The target is a BolA family transcriptional regulator from Moraxella.

Target sequence: MNSDDLIALLRPHFVDAHIEAVNQGNKFELLIVDNAFEGKRLVARQQMIFALVNEHIQSGAMHALTIHALTPAEYDARKSN

Starting antibody Fv, with VH and VL each numbered sequentially: VH: EVKLHQSGAELVNPGASVKISCKAPGYFLRISDTEWVKQRPGHGLEWIGEINEFLDYINYNEKFKDKATFTADTSSNTAYMQLSSLTSDDSAVYYCAKDGLQYWGQGTTVTVSS VL: DIELTQSPSSMYASLGERVTITCKASQDIKNFLNWFQQKPGKSPKTLIYHANILKDGVPSRFSGSGSGQDYSLIISSLEFEDMGIYYCLQNEELPLTFGGGTKLELK

In silico complex, binder last:
Amino acid sequence: MNSDDLIALLRPHFVDAHIEAVNQGNKFELLIVDNAFEGKRLVARQQMIFALVNEHIQSGAMHALTIHALTPAEYDARKSN
Amino acid sequence: EVKLHQSGAELVNPGASVKISCKAPGYFLRISDTEWVKQRPGHGLEWIGEINEFLDYINYNEKFKDKATFTADTSSNTAYMQLSSLTSDDSAVYYCAKDGLQYWGQGTTVTVSS
Amino acid sequence: DIELTQSPSSMYASLGERVTITCKASQDIKNFLNWFQQKPGKSPKTLIYHANILKDGVPSRFSGSGSGQDYSLIISSLEFEDMGIYYCLQNEELPLTFGGGTKLELK
């Protein structure tokens, strides 16, 4: 499993999201930007992603996953220094 | 290993306040929750609450809502916890932690004199 | 609040022994469970997150298992440096809650 596979797994659930993923072996880092995260605390956003990928963590295809889940407004604020 | 840096030990009088700082290095830790945890000798660990200034929320454990106040300064990558109206029950080691409690500070010992 | 019950509260074990520590949650926490080690005078150190994911830099003799309400931390072959207190934490819902701890001592 690679970063493109992770993006493909997430895309049906986040149709218009901005998604970036990188991996080093089976360790993944994900940036996902979508309005679905509005009003949710960070861990709740992470729970939405873990629900979709848990079987790949269980199988060992994904050993670690760091998740950065933001709204577009939050993402724009982060980019503004 | 990434380490959070907390302010130094405090010896204070009953009724006083203290403010503990927690500085995080690195970009991704800056946008993660800052969790605050209390440990008294023989009492294990208690979650005080969390702050995320970037995402603009604070959640207090109900047990501590009248004791602790969280602030943060994202420009300096520093979170703060103020403890007010100190009593001997507030004597403890206080930890900050980030990214779902995956990274911990070294702890700040607060001693409230008798 | 979600209660976490750790067992045992303390134990003695010999070098090379397999050690199992359990954590039972009062409700399904969907694998949102962390394990920490704390040595005397030190801050907690994260070993495992999301029930079974080993944090980088943690020795492979540590593993986590379980689901739903029942979780375990396993040390496959105890080493001297593994002495300390082990805690579980749930981060499925607020308030975050810790288990009572398991003190692990050399026999």
């Amino acid at each position: 499993m690679n970063s493109d596979d992770l993006i493909a797994l997430l895309r049906p659930h986040f149709v218009d999201a901005h998604i970036e993923a990188v991996n080093q072996g089976n360790k993944f880092e994900l940036l996902i930007v979508d309005n679905a995260f509005e009003g949710k605390r960070l861990v709740a956003r992470q729970q939405m992603i873990f629900a979709l990928v848990n079987e790949h963590i269980q199988s060992g295809a994904m050993h670690a996953l760091t998740i950065h889940a933001l709204t577009p407004a939050e993402y724009d604020a982060r980019k503004s220094n | 290993e990434v380490k959070l840096h907390q302010s130094g030990a405090e010896l204070v009088n009953p009724g006083a306040s203290v403010k503990i700082s927690c500085k995080a290095p690195g970009y991704f830790l800056r946008i993660s929750d800052t969790e605050w945890v209390k440990q008294r000798p023989g009492h294990g660990l208690e979650w005080i609450g969390e702050i995320n200034e970037f995402l603009d929320y604070i959640n207090y454990n109900e047990k501590f809502k009248d004791k602790a106040t969280f602030t943060a300064d994202t420009s300096s990558n520093t979170a703060y916890m103020q403890l007010s109206s100190l009593t001997s029950d507030d004597s403890a080691v206080y930890y900050c932690a980030k990214d779902g409690l995956q990274y911990w500070g070294q702890g700040t010992t607060v001693t409230v004199s008798s | 609040d979600i209660e976490l019950t750790q067992s045992p509260s303390s134990m003695y074990a010999s070098l090379g022994e397999r050690v199992t520590i359990t954590c039972k949650a009062s409700q399904d926490i969907k694998n949102f469970l962390n394990w920490f080690q704390q040595k005397p005078g030190k801050s907690p150190k994260t070993l495992i997150y999301h029930a079974n994911i080993l944090k980088d830099g943690v020795p492979s003799r540590f593993s986590g298992s379980g689901s739903g309400q029942d979780y375990s931390l396993i040390i496959s072959s105890l080493e001297f440096e593994d002495m300390g207190i082990y805690y579980c934490l749930q981060n499925e819902e607020l308030p975050l809650t810790f288990g009572g701890g398991t003190k692990l001592e050399l026999k």

All structures and binding outcomes described here are computed predictions, not measurements.

## Mutant 1: VL Asn52 to Val

With VL Asn52 changed to Val, the binder is predicted to bind the target more tightly. This CDR-L2 position only grazes target Ile57 and Gln58, both before and after the edit. A small nonpolar side chain may suit the neighborhood of Ile57 better than an amide does, although the contacts show no clear cause for the gain. The mutant becomes the baseline.

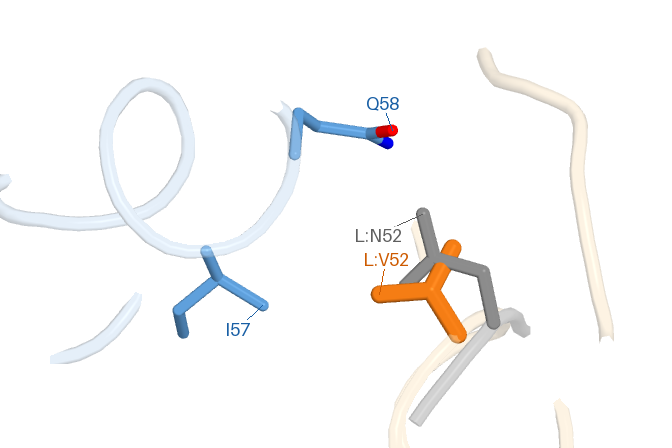
VL Asn52 to Val is shown beside target Ile57 and Gln58, with the old side chain in gray, the new one in orange and the target residues in blue. Only one of the repeated predictions is pictured each time, with dashes for its possible hydrogen bonds; some don't hold up in repeat predictions, and the text doesn't count them.

## Mutant 2: VH Ile31 to Thr

The VH Ile31 to Thr edit leaves predicted affinity about where it was. In CDR-H1, isoleucine rests against target Arg78. The smaller, more polar threonine gives up that contact and only brushes target Leu42. The packing of Ile31 therefore seems to contribute little, and the baseline stands.

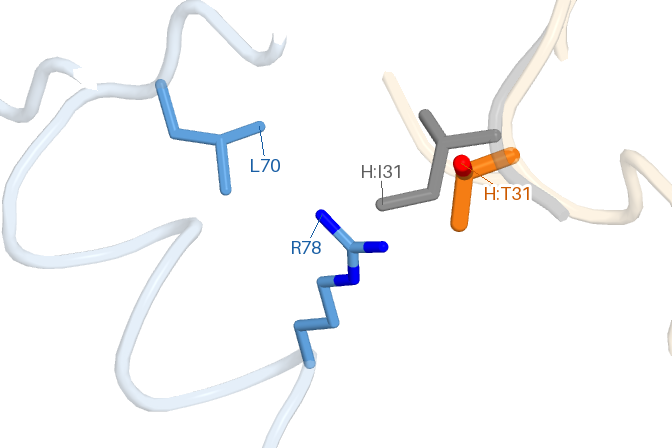
VH Ile31 to Thr is shown with target Leu70 and Arg78.

## Mutant 3: VL Tyr49 to Ile

VL Tyr49 to Ile counts as neutral for predicted binding. The framework tyrosine makes glancing contact with target Ala64 and Leu65, while the shorter isoleucine has no consistent contact with the target. So light a touch is apparently cheap to lose. The edit is not kept.

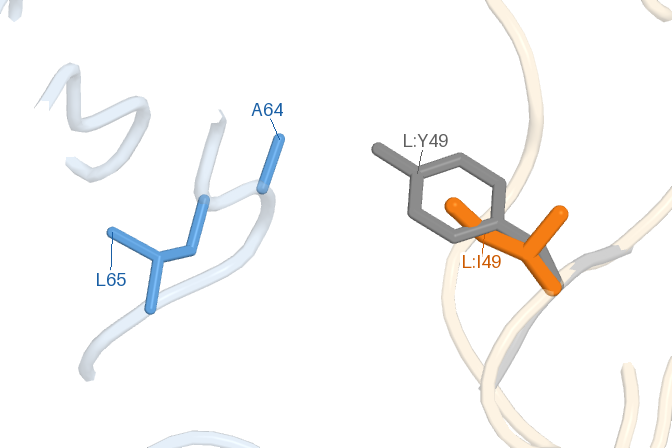
VL Tyr49 to Ile is shown with target Ala64 and Leu65.

## Mutant 4: VH Arg30 to Ser

The computed effect of VH Arg30 to Ser on binding is negligible. Neither side chain at this CDR-H1 position engages the target steadily, which probably explains why a long, positively charged residue can give way to a small, neutral one. The baseline retains Arg30.

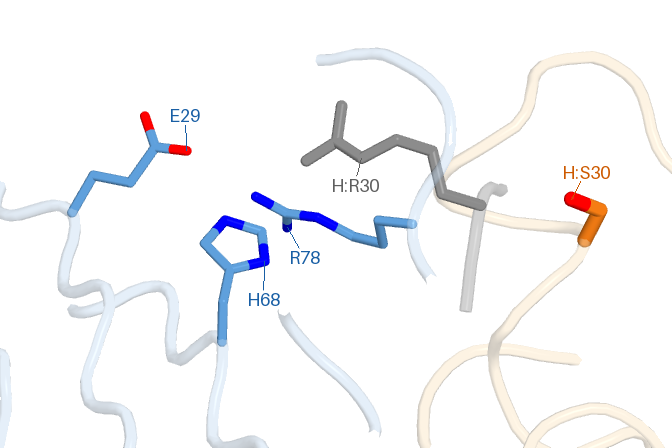
VH Arg30 to Ser is shown with target Glu29, His68 and Arg78.

## Mutant 5: VL Glu92 to Phe

If VL Glu92 becomes Phe, the mutant is expected roughly to match the baseline. This CDR-L3 residue hydrogen bonds to target Gln47 through its own backbone, and the bond survives the exchange of an acid for an aromatic ring. A main-chain contact can be indifferent to the side chain, as it seems to be here. Glu92 stays.

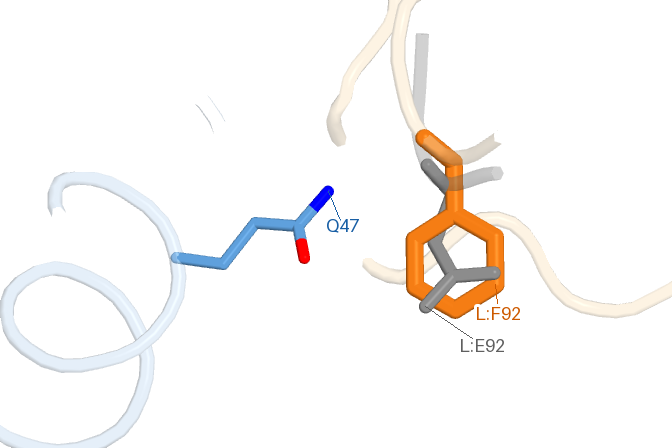
VL Glu92 to Phe is shown with target Gln47.

## Mutant 6: VL Phe32 to Gly

Against the baseline, VL Phe32 to Gly is predicted to leave binding essentially unchanged. The CDR-L1 phenylalanine lies against Gln47 and Phe50 on a target helix, whereas glycine keeps only a faint contact with Gln47. Meanwhile, VL His50 gains a hydrogen bond to target Gln47, and VL Ile53 settles against target Phe50. These neighbors may compensate for the missing ring. The edit is not carried forward.

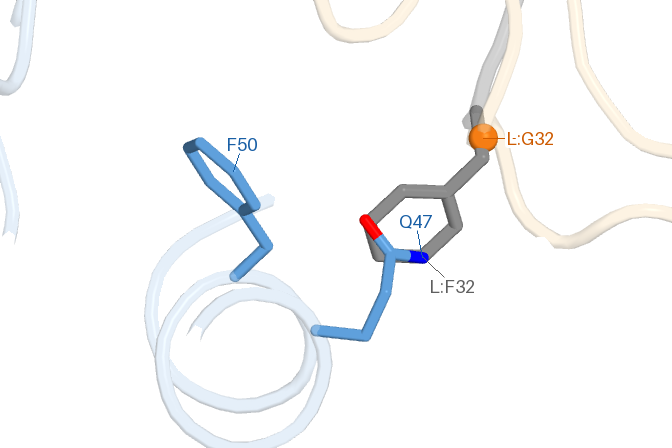
VL Phe32 to Gly is shown with target Gln47 and Phe50.

## Mutant 7: VL Phe32 to Met

With VL Phe32 changed to Met, the modelled binder holds the target about as tightly as before. The flexible methionine preserves the packing against target Gln47 but loses that against target Phe50. Together with the glycine result, this suggests that an aromatic ring is dispensable here. The baseline is unchanged.

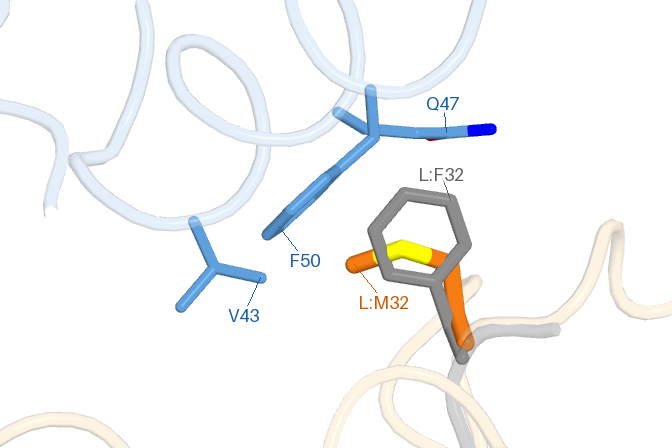
VL Phe32 to Met is shown with target Val43, Gln47 and Phe50.

## Mutant 8: VH Asn59 to Glu

The VH Asn59 to Glu edit compromises predicted affinity. Both residues at this CDR-H2 position sit at the fringe of target Arg41, and the new acid forms no salt bridge with it. Elsewhere, VH Phe28 gains packing against target His68. The contacts do not explain the decline. One possibility is that the added charge is unwelcome near VH Glu50, which pairs with that arginine in the starting design. Asn59 is retained.

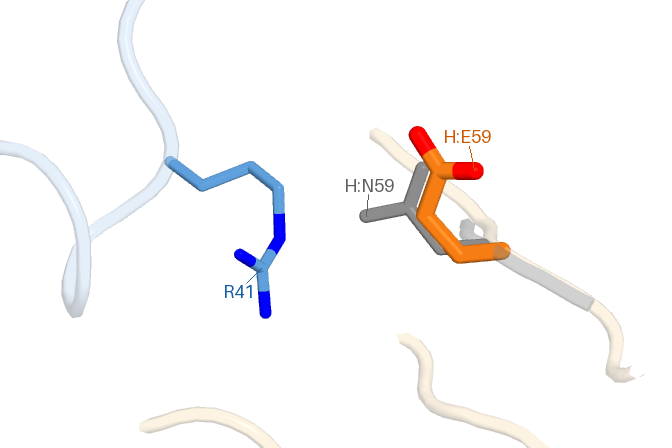
VH Asn59 to Glu is shown with target Arg41.

## Mutant 9: VH Asp33 to Glu

VH Asp33 to Glu counts as a loss for predicted binding. The CDR-H1 aspartate lightly touches target Arg41, Leu42 and Val43, where a loop enters a helix. Glutamate, one methylene longer, packs against Leu42 and hydrogen bonds to its backbone, and VH Phe28 gains contact with target His68.

However, VH Phe54 loses its packing against target Ala77 and Arg78. The longer acid may make its local contacts at the expense of the fit nearby, so a new hydrogen bond need not be a net gain. The edit is dropped.

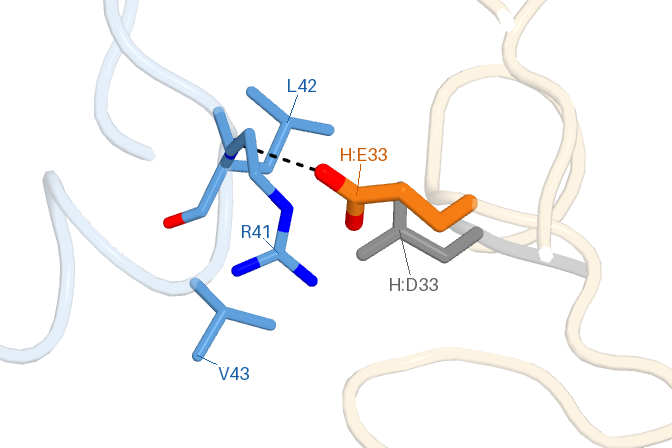
VH Asp33 to Glu is shown with target Arg41, Leu42 and Val43.

## Mutant 10: VH Asp33 to Asn

The predicted effect of VH Asp33 to Asn on binding is severely detrimental. Asparagine is close to aspartate in size but lacks its charge. The light contacts with target Arg41, Leu42 and Val43 have no new set to be compared with, because the mutant cannot be placed reliably on the target.

Since glutamate preserves the charge and also fares worse, the position probably needs both a negative charge and a short reach. Such a group could suit the nearby arginine and the amino end of the target helix. Asp33 stays.

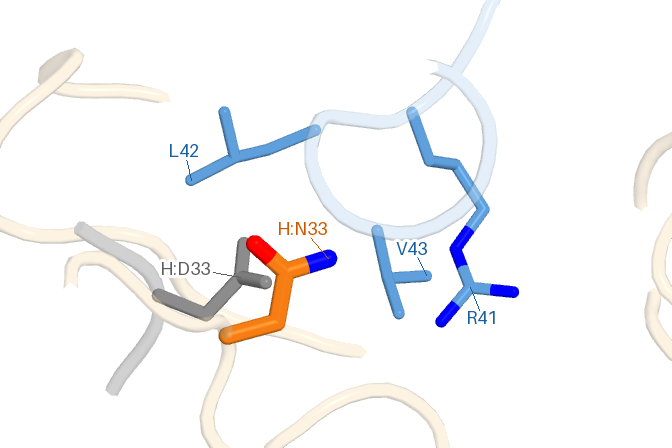
VH Asp33 to Asn is shown with target Arg41, Leu42 and Val43.

## Mutant 11: VH Arg30 to Gln

If VH Arg30 becomes Gln, the mutant is expected to bind about as well as the baseline. Glutamine restores much of the length that serine lacks, yet it too finds no lasting partner on the target. Neither length nor charge seems to matter much at this position in this baseline, and the edit is set aside.

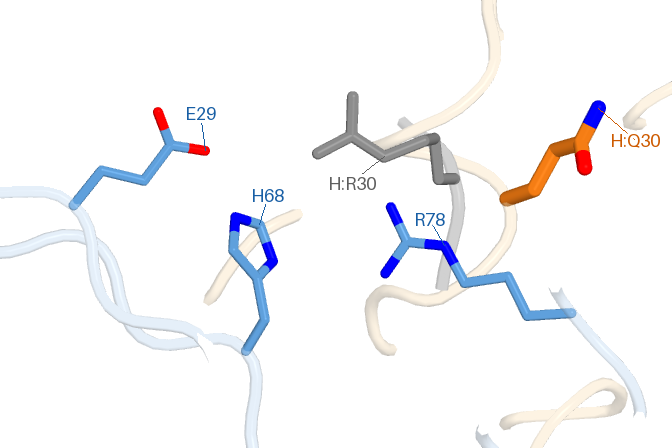
VH Arg30 to Gln is shown with target Glu29, His68 and Arg78.

## Mutant 12: VH Ile31 to Glu and VL Leu54 to Tyr

Against the baseline, VH Ile31 to Glu combined with VL Leu54 to Tyr is predicted to make a better binder. Where isoleucine simply packs against target Arg78, glutamate forms a salt bridge with it and also lies against Leu70 on a target strand. In CDR-L2, the larger tyrosine turns a marginal contact with target His63 into real packing. VH Leu29 also gains packing against target His68, and VH Asp33 against target Leu42.

Glutamate offers a complementary charge that neither isoleucine nor threonine can supply, while tyrosine offers a flat ring to a histidine. Either could help, but neither edit is tested alone, so the credit belongs to the pair. Both enter the baseline.

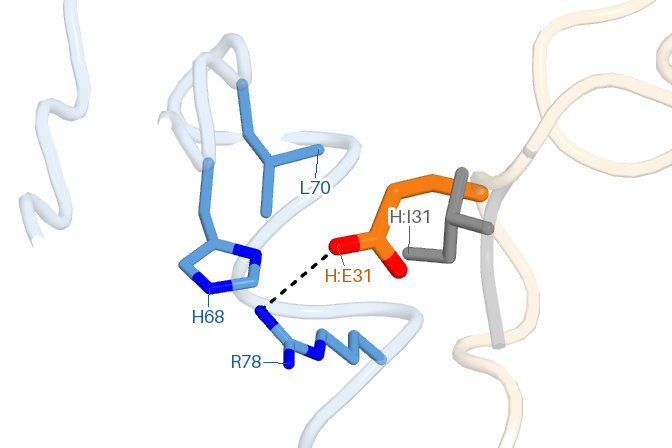
VH Ile31 to Glu, one edit of the pair, is shown with target His68, Leu70 and Arg78.

## Mutant 13: VL Phe32 to Leu

With VL Phe32 changed to Leu, the computed complex appears to bind more tightly. Leucine keeps the packing against target Gln47 and gives up that against target Phe50. Gln47 acquires hydrogen bonds from VL His50 and the backbone of VL Lys30, while losing its bond to the backbone of VL Asn91. VH Glu31 also gains a hydrogen bond to target His68.

A compact, branched side chain may let the loops settle around Gln47 while still supporting it. Removing the ring is unlikely to be the whole explanation, because glycine and methionine also remove it without benefit. Those mutants come from an earlier baseline, however, so context may matter too. Leu32 is carried forward.

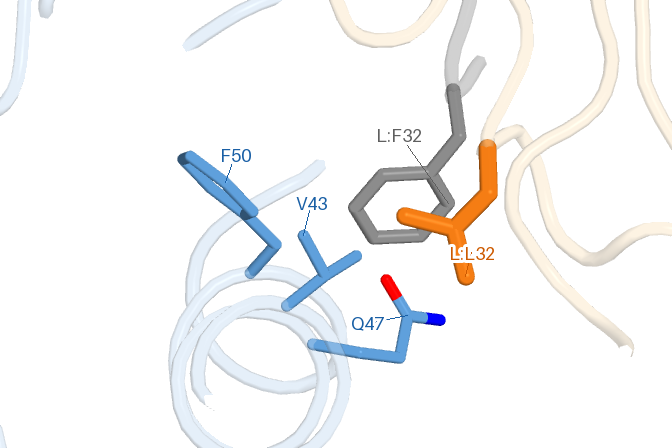
VL Phe32 to Leu is shown with target Val43, Gln47 and Phe50.

## Mutant 14: VL Tyr49 to Trp

The VL Tyr49 to Trp edit has little effect on predicted affinity. In the current baseline, Tyr49 packs against target Phe50, and tryptophan does the same. VL His50 loses its hydrogen bond to target Gln47 and its packing against Phe50, while VL Ile53 loses contact with target Ile57. The bulkier ring may displace its neighbors while making up for them, although the contacts alone do not show why the result is even. Tyr49 is retained.

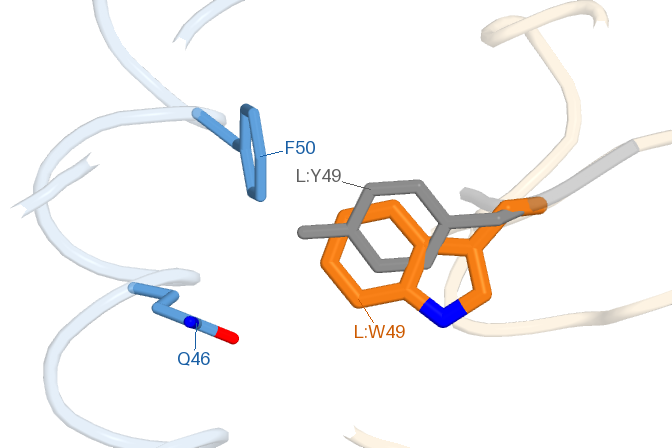
VL Tyr49 to Trp is shown with target Gln46 and Phe50.

## Mutant 15: VH Gly100 to Asn

VH Gly100 to Asn counts as neutral for modelled binding. Glycine in CDR-H3 scarcely reaches target Val43, whereas asparagine has a side chain to pack against it. At the same time, VH Asp33 loses its packing against target Leu42. The gain and loss plausibly cancel, and the edit is not kept.

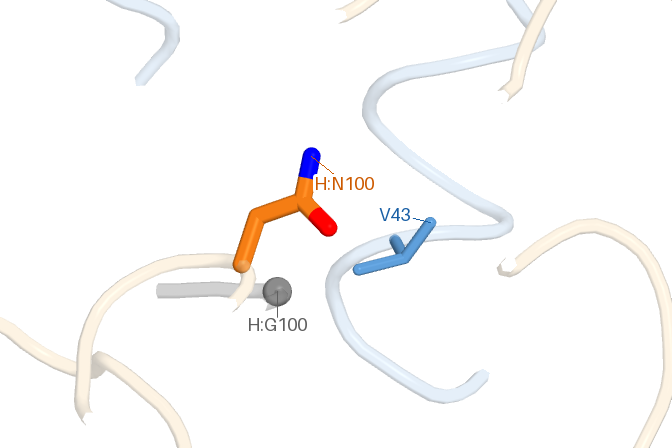
VH Gly100 to Asn is shown with target Val43.

## The resulting design and what the target favors

The best design overall is mutant 13, which carries VH Ile31 to Glu, VL Phe32 to Leu, VL Asn52 to Val and VL Leu54 to Tyr. It is predicted to bind far better than the starting antibody, with moderate confidence in the modelled interface.

Final sequence: VH: EVKLHQSGAELVNPGASVKISCKAPGYFLRESDTEWVKQRPGHGLEWIGEINEFLDYINYNEKFKDKATFTADTSSNTAYMQLSSLTSDDSAVYYCAKDGLQYWGQGTTVTVSS VL: DIELTQSPSSMYASLGERVTITCKASQDIKNLLNWFQQKPGKSPKTLIYHAVIYKDGVPSRFSGSGSGQDYSLIISSLEFEDMGIYYCLQNEELPLTFGGGTKLELK

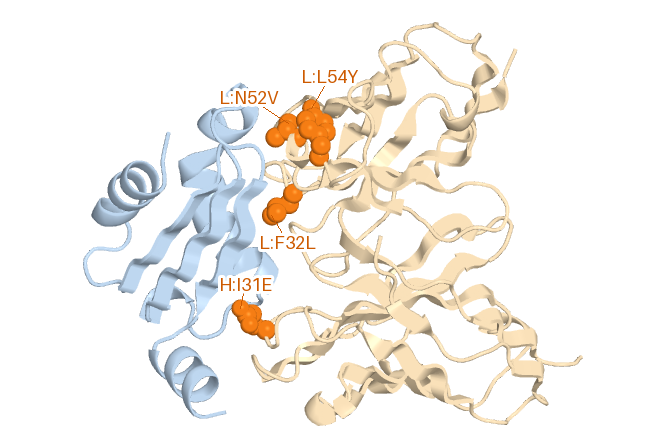
The whole final complex is shown with the target in pale blue, the binder in pale orange and the side chains that differ from the start as orange spheres.

The predictions favor acids facing the target's basic residues: VH Glu50 at Arg41, VL Asp56 at Lys27 and VH Glu31 at Arg78. VH Phe54, Leu55 and Tyr57 supply aromatic and aliphatic packing across target Arg41, Leu42, Arg45, Glu74, Ala77 and Arg78, with VL Leu94 also against Arg41. Of these binder positions, only VH 31 is varied, and its glutamate is favored in combination with VL Tyr54 against target His63.

Along the target helix from Gln47 to Gln58, the models favor mostly nonpolar packing supported by hydrogen bonds. VL Leu32 and His50 meet Gln47, VL Tyr49, His50 and Ile53 cover Phe50, and a small hydrophobic VL Val52 rests against Gln58. The edits at VH 30, VH 100, VL 49 and VL 92 bring no predicted gain, although VH Arg30 does reach target Arg78 and Asn81 in the final model.

Above all, the predictions favor keeping the short acid at VH 33, beside target Arg41 to Val43. They weigh against lengthening it, strongly against replacing it with a neutral amide, and against adding a glutamate at VH 59.